# Edits to a minibinder for a UspA domain-containing protein

The target was a UspA domain-containing protein from Actinomycetes.

Target sequence: MTVLTAIAEGREGDHALTAGIAEARLLGTDLVLVNLRLSALDRSGVPEDPRTTVVERSGPGDRDPVDAVLDEIEARPDVDRLVIGLRRRSPVGKALLGSVSQRLLLESPVPVVAVKPPA

Starting binder sequence: MVEIEIDEETDTIYLRKDGYTFEAYAPPPDRIVANGPVGGASEETREEFREAFEEGLRRVEERNQ

Modelled complex:
């Protein structure tokens, strides 16, 4: 069993990382982090437990972020859950989904846990 | 037309069309837990589901204001 977590830019990605680690620990799984940022993920925040794999972007010309995530899920038959972050910045207190988050919620072949970052 | 059904006791959104189903447990403000891929559907059908999902979220938010 494996939890896969998509790491977007900014705080949305930071909270997805925290949630992905927590979910993997709760379920007793391995963890895969798909980095959607243009820079390499800082490995100092990556725990030794759960056992963690990081998938980096293939440069600025890489696939659409949604396709990058979905391709990794398809390639890994042991992934049981996708964890993503939601955008914190909702005008007037509404939760607005970005296009990446919305597409992942609708198109993921596995259940999705989308977490809202704290204010 | 994507059918929208909301379970108001749990704030769960159900979307259905052409054998595709999608469900999302979406109580404000915390998180969304979603299941039921529509990724295999045509782009037109995926857009219809996207629009229906946004409408479902609006209804849940309005009810909980």
């Amino acid at each position: 069993m494996t939890v896969l977590t998509a790491i977007a830019e900014g705080r949305e990605g930071d909270h997805a990382l925290t949630a992905g680690i927590a979910e993997a620990r709760l379920l007793g799984t391995d963890l895969v982090l798909v980095n959607l940022r243009l820079s390499a993920l800082d490995r100092s925040g990556v725990p030794e437990d759960p056992r963690t794999t990081v998938v980096e972007r293939s440069g600025p010309g890489d696939r659409d972020p949604v396709d990058a995530v979905l391709d990794e899920i398809e390639a890994r038959p042991d992934v049981d859950r996708l964890v993503i972050g939601l955008r914190r910045r909702s005008p007037v207190g509404k939760a607005l989904l970005g296009s990446v988050s919305q597409r992942l919620l609708l198109e993921s072949p596995v259940p999705v846990v989308a977490v809202k970052p704290p204010a | 037309m994507v059918e929208i059904e909301i379970d108001e006791e749990t704030d769960t959104i159900y979307l259905r069309k052409d054998g595709y189903t999608f469900e999302a447990y979406a109580p404000p403000p915390d998180r969304i837990v979603a299941n039921g891929p529509v990724g295999g559907a045509s782009e037109e059908t995926r857009e219809e589901f996207r629009e229906a999902f946004e409408e479902g979220l609006r209804r849940v938010e309005e009810r909980n204001q």

All structures and binding effects described here were computed predictions, not measurements.

1. With D30E and R50N in place, the design was predicted to underperform the incumbent, initially the starting binder. Loop residue 30 kept its backbone hydrogen bond to target Lys116. In the helix, Asn50 removed a like-charge encounter with target Arg103 but gave up arginine's packing against target Gln102, forming a backbone hydrogen bond there instead. The lost packing may have outweighed the electrostatic relief.

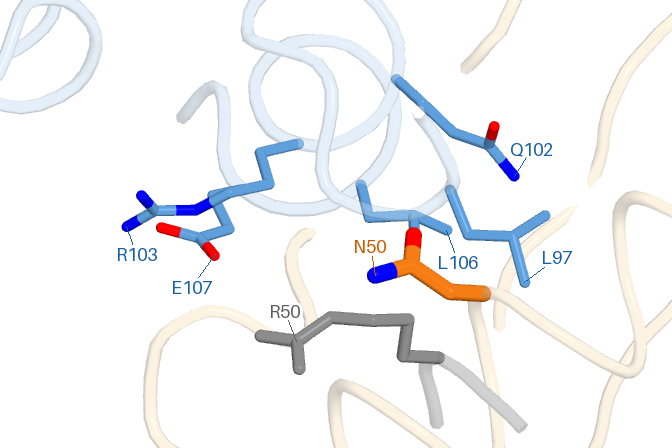
R50N near target Gln102, Arg103 and Leu106, with the old side chain gray, the new one orange and target residues blue. In every panel, a dashed line is a polar contact in that particular model; some don't hold up in repeat predictions, and the text doesn't count them.

2. Applied to the incumbent, P29M and R46S strongly disfavored predicted binding. No reliable pose emerged. Loop residue Pro29 had only grazed target Lys116, whereas helical Arg46 had formed a salt bridge with target Glu107. Short, neutral serine could not supply that bridge, a plausible cause.

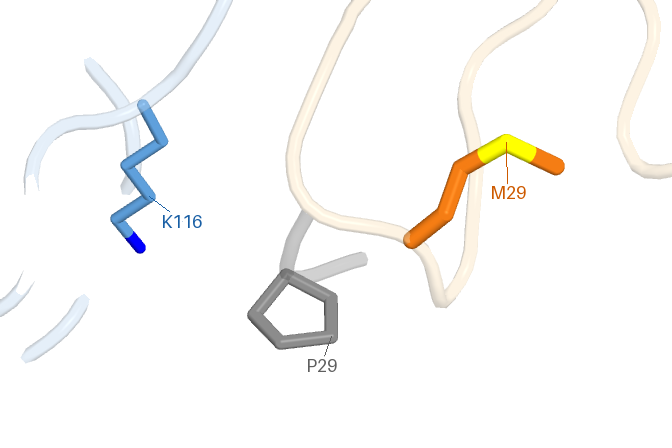
P29M near target Lys116, with the variant laid onto the earlier pose.

3. With F22V and E61M applied, predicted binding was reduced. Strand residue Phe22 had covered target Leu105 and Leu106; the smaller valine reached only Leu106. Helical Met61 met target Leu96 where glutamate had no steady partner, but binder Glu54 lost its hydrogen bond to target Gln102. Thinner cover of the leucines probably contributed.

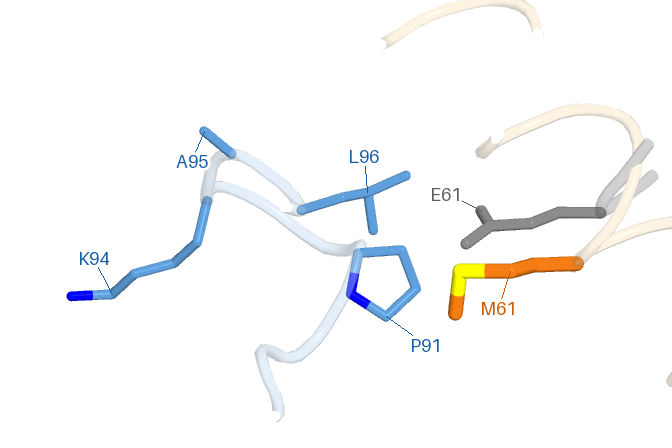
E61M near target Lys94, Ala95 and Leu96.

4. The predicted effect of A34N and E54R was a large reduction in binding, and the binder could not be placed with confidence. Ala34 had paired its strand backbone with target Val112, a site that may have lacked room for asparagine. Arginine reversed the charge of helical Glu54, the partner of target Gln102.

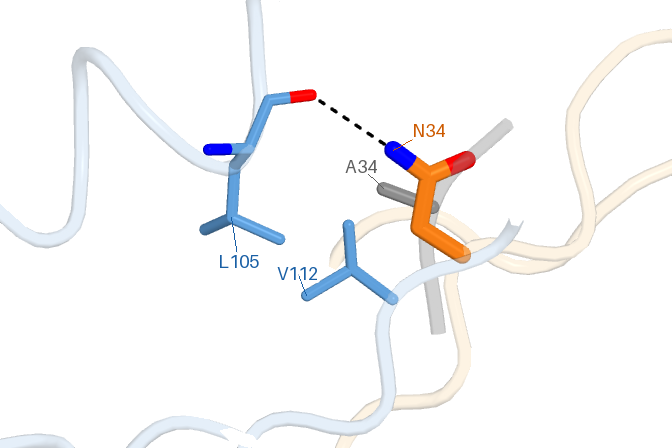
A34N near target Leu105 and Val112.

5. With A34V and V38I in place, the design fell far below the incumbent in predicted binding and had no dependable pose. Loop residue Val38 had rested against target Leu106 and hydrogen-bonded to its backbone. Both edits added bulk at backbone pairings, where crowding could have prevented close approach.

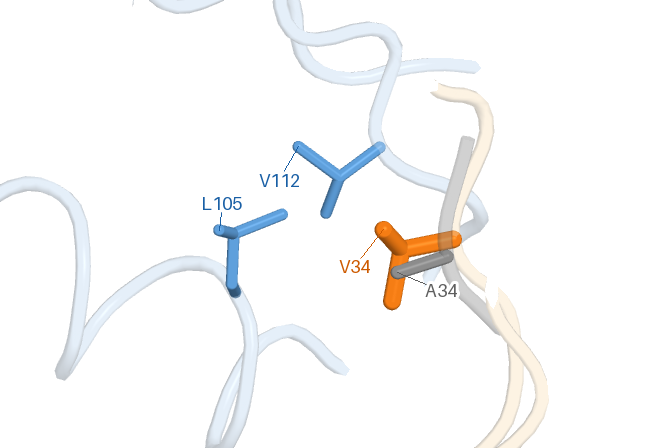
A34V near target Leu105 and Val112.

6. Together, F49Y and E54R strongly disfavored modelled binding, leaving the pose uncertain. Helical Phe49 had only brushed target Leu106, and tyrosine added a hydroxyl near that nonpolar side chain. The recurrence of E54R cast suspicion on replacing the glutamate that bonded to target Gln102, without isolating it.

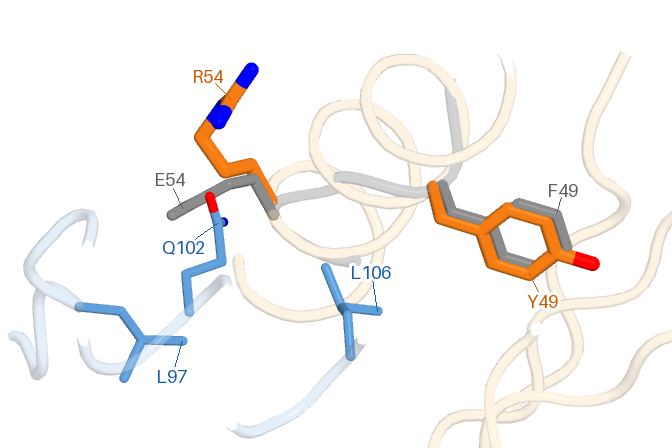
F49Y and E54R near target Leu97, Gln102 and Leu106, with the variant laid onto the earlier pose.

7. With M1G and E61D applied, predicted binding was enhanced, and this design became the incumbent. Neither residue at the binder's N-terminus held a steady contact. Asp61 formed a salt bridge with target Arg89 that glutamate had not, and binder Ala26 gained a backbone hydrogen bond to the same arginine. These gains may have offset the loss of target Leu97 packing by binder Phe53 and Leu57.

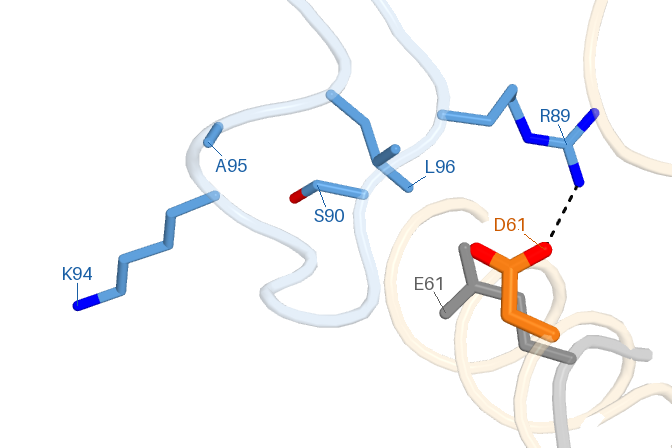
E61D near target Arg89, Lys94 and Leu96.

8. The computed effect of V33W and F53M was a large reduction in binding. Strand residue 33 exchanged target Val113 for Pro111, while helical Met53 touched target Leu105 but missed Leu106, both of which phenylalanine had covered. The flexible methionine seemed a poorer lid for this hydrophobic patch, though tryptophan may also have disturbed the fit.

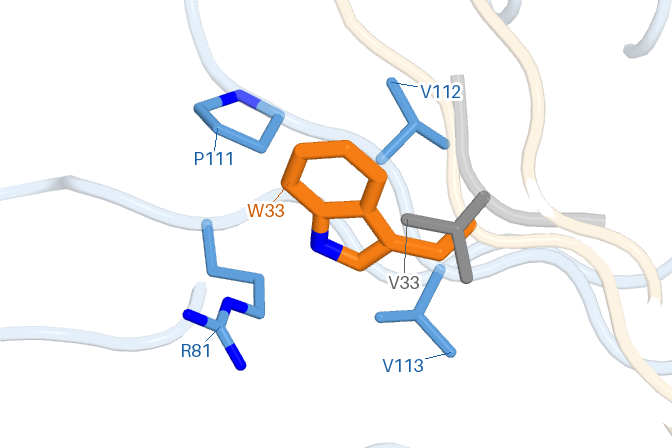
V33W near target Pro111, Val112 and Val113.

9. With D30T and P37A in place, the design was predicted to roughly match the incumbent, which was retained. Thr30 preserved the backbone bond to target Lys116, while loop residue 37 lost proline's contacts with target Glu107 and Pro109. Those contacts were either dispensable or offset by new packing against target Arg89 and Pro91.

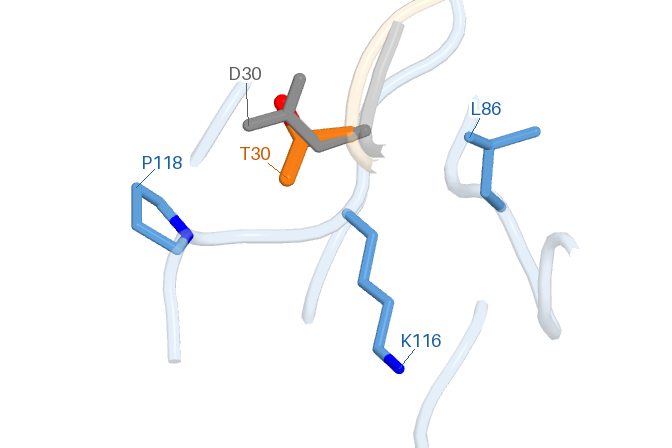
D30T near target Leu86, Lys116 and Pro118.

10. Applied to the incumbent, D30Y and L57F strongly disfavored predicted binding. Tyr30 kept aspartate's contacts with target Lys116. Helical Leu57 had skimmed target Arg89 and Leu97, whereas phenylalanine lay against Leu96. Binder Ala26 lost its bond to target Arg89, and binder Arg31 gained a bridge to target Glu23 but neared the like-charged Arg81. The added rings may have shifted the fit.

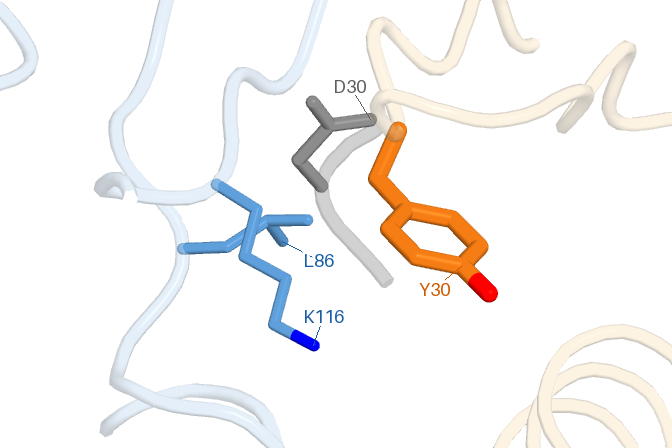
D30Y near target Leu86 and Lys116.

11. With P27F and P28S applied, modelled binding was greatly reduced. Both loop prolines had lightly touched target Arg89, and neither replacement found a steady partner. Binder Ala26, Val33 and Asn35 also lost contacts, suggesting that proline's rigidity had helped position the loop and the following strand.

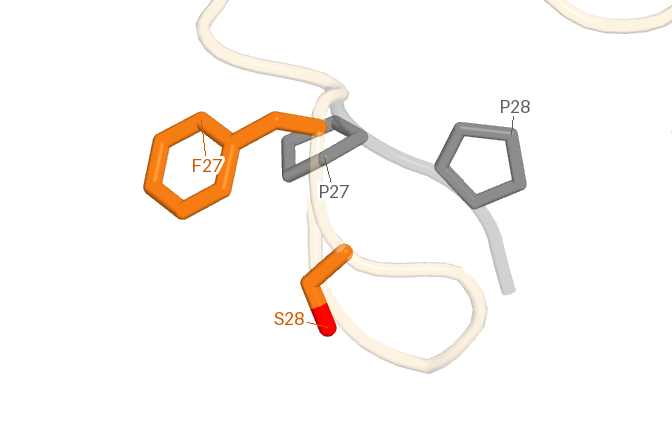
P27F and P28S, with the old binder laid onto the new pose and no target residue close enough to draw.

12. The predicted effect of I32F and A34V was a large reduction in binding, with no trustworthy pose. Ile32 had nestled against target Leu86 and Leu105 while pairing its backbone with Ala114. Enlarging two side chains on the same face of the strand may have pried it from the target.

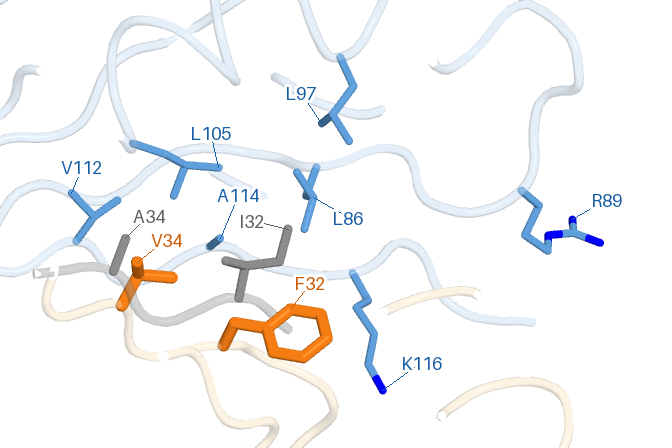
I32F and A34V near target Leu86, Leu105, Val112 and Ala114.

13. With R46L and L57F in place, the design was predicted to underperform the incumbent by a wide margin. Leu46 still touched target Glu107 but could not form a salt bridge, and Phe57 had no steady partner. As with serine, removing the charge at position 46 was a plausible cause, although L57F confounded the comparison.

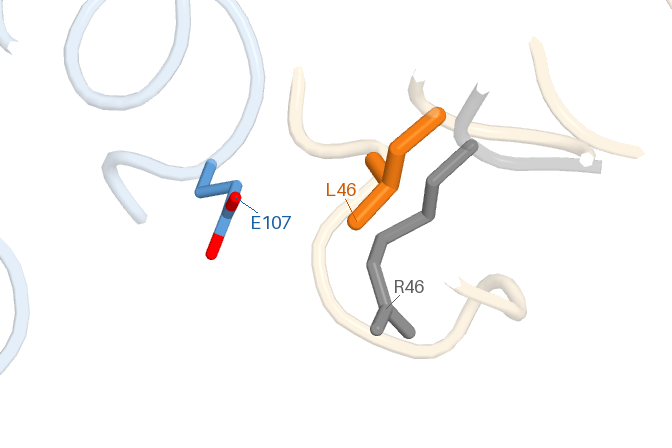
R46L near target Glu107.

14. Together, F53P and E54L strongly disfavored computed binding, and no convincing pose was found. Proline removed the ring covering target Leu105 and Leu106 and probably distorted the binder's helix. Leucine could not reproduce glutamate's side-chain hydrogen bond to target Gln102.

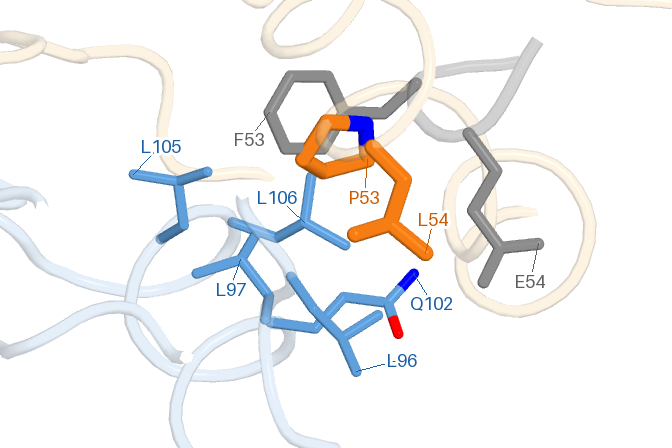
F53P and E54L near target Gln102, Leu105 and Leu106.

15. With P29D and E47R applied, predicted binding was enhanced, and both edits were carried forward. Residue 29 traded slight contact with target Arg89 for slight contact with Lys116, and helical position 47 had no steady partner before or after. The benefit was possibly indirect: binder Pro28 gained a backbone hydrogen bond to target Lys116, and binder Arg31 bridged to target Glu23. That bridge had also appeared in lower-ranked designs, so it was not a sufficient explanation.

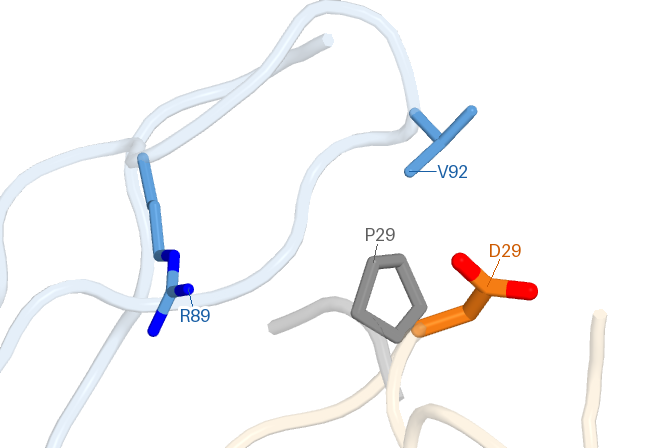
P29D near target Arg89 and Val92.

16. The predicted effect of R46K and D61W was an improvement in binding, making this design the incumbent. Lys46 preserved the salt bridge with target Glu107. Asp61 had by then only grazed target Lys94, whereas tryptophan lay against Leu96 and Lys116, plausibly burying more nonpolar surface. Binder Glu54 moved its hydrogen bond from target Gln102 to the backbone of Leu96.

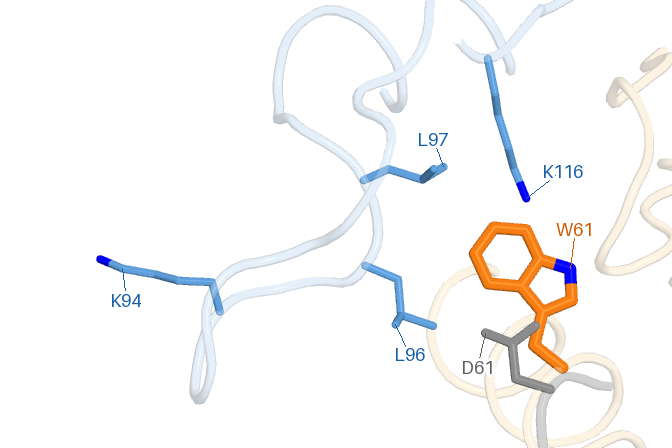
D61W near target Lys94, Leu96 and Lys116.

17. With P27Y and V33T in place, the design was predicted to fall far short of the incumbent. Tyr27, like proline, had no steady partner, and Thr33 met target Val113 more closely than valine had. However, binder Pro28 lost its bond to target Lys116, and binder Arg31 its bridge to target Glu23. A loosened loop could have explained this, as with P27F.

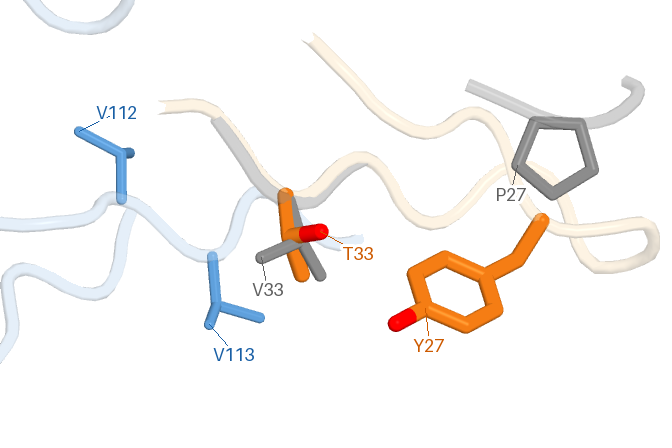
V33T and P27Y, with target Val112 and Val113.

The best design was the sixteenth, carrying M1G, P29D, R46K, E47R and E61W relative to the start. It had a confidently modelled interface and was predicted to bind far better than the starting binder.

Final binder sequence: GVEIEIDEETDTIYLRKDGYTFEAYAPPDDRIVANGPVGGASEETKREFREAFEEGLRRVWERNQ

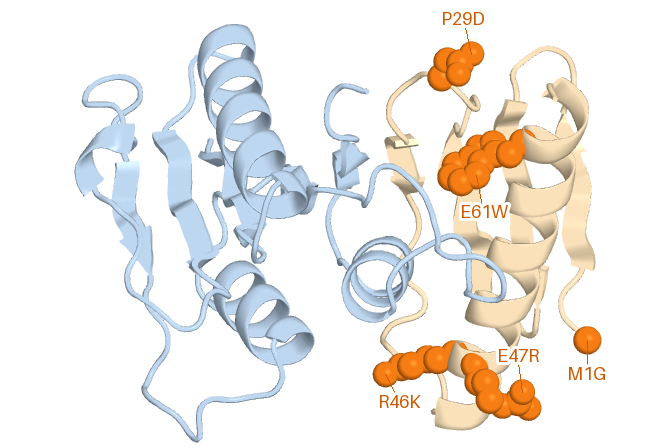
The final complex, with the target pale blue, the binder pale orange and side chains that differ from the start as orange spheres.

Because edits came in pairs, preferences at single positions remained inferences. The predictions favored a binder strand paired with target Val112 and Ala114, with isoleucine at binder position 32, valine at 33 and a small alanine at 34. They favored hydrophobic cover of target Leu105 and Leu106 by binder Phe22, Phe53 and Val38, and a long positive side chain at binder position 46 facing target Glu107. Along the binder's helix, they favored arginine at 50 beside target Gln102, glutamate at 54 as a hydrogen-bond acceptor, leucine at 57 against target Leu97, and tryptophan at 61 against target Leu96 and Lys116. They weighed against extra bulk on the pairing strand, a neutral residue at binder position 46, replacement of binder Glu54, and aromatic rings in place of binder Pro27 or Leu57.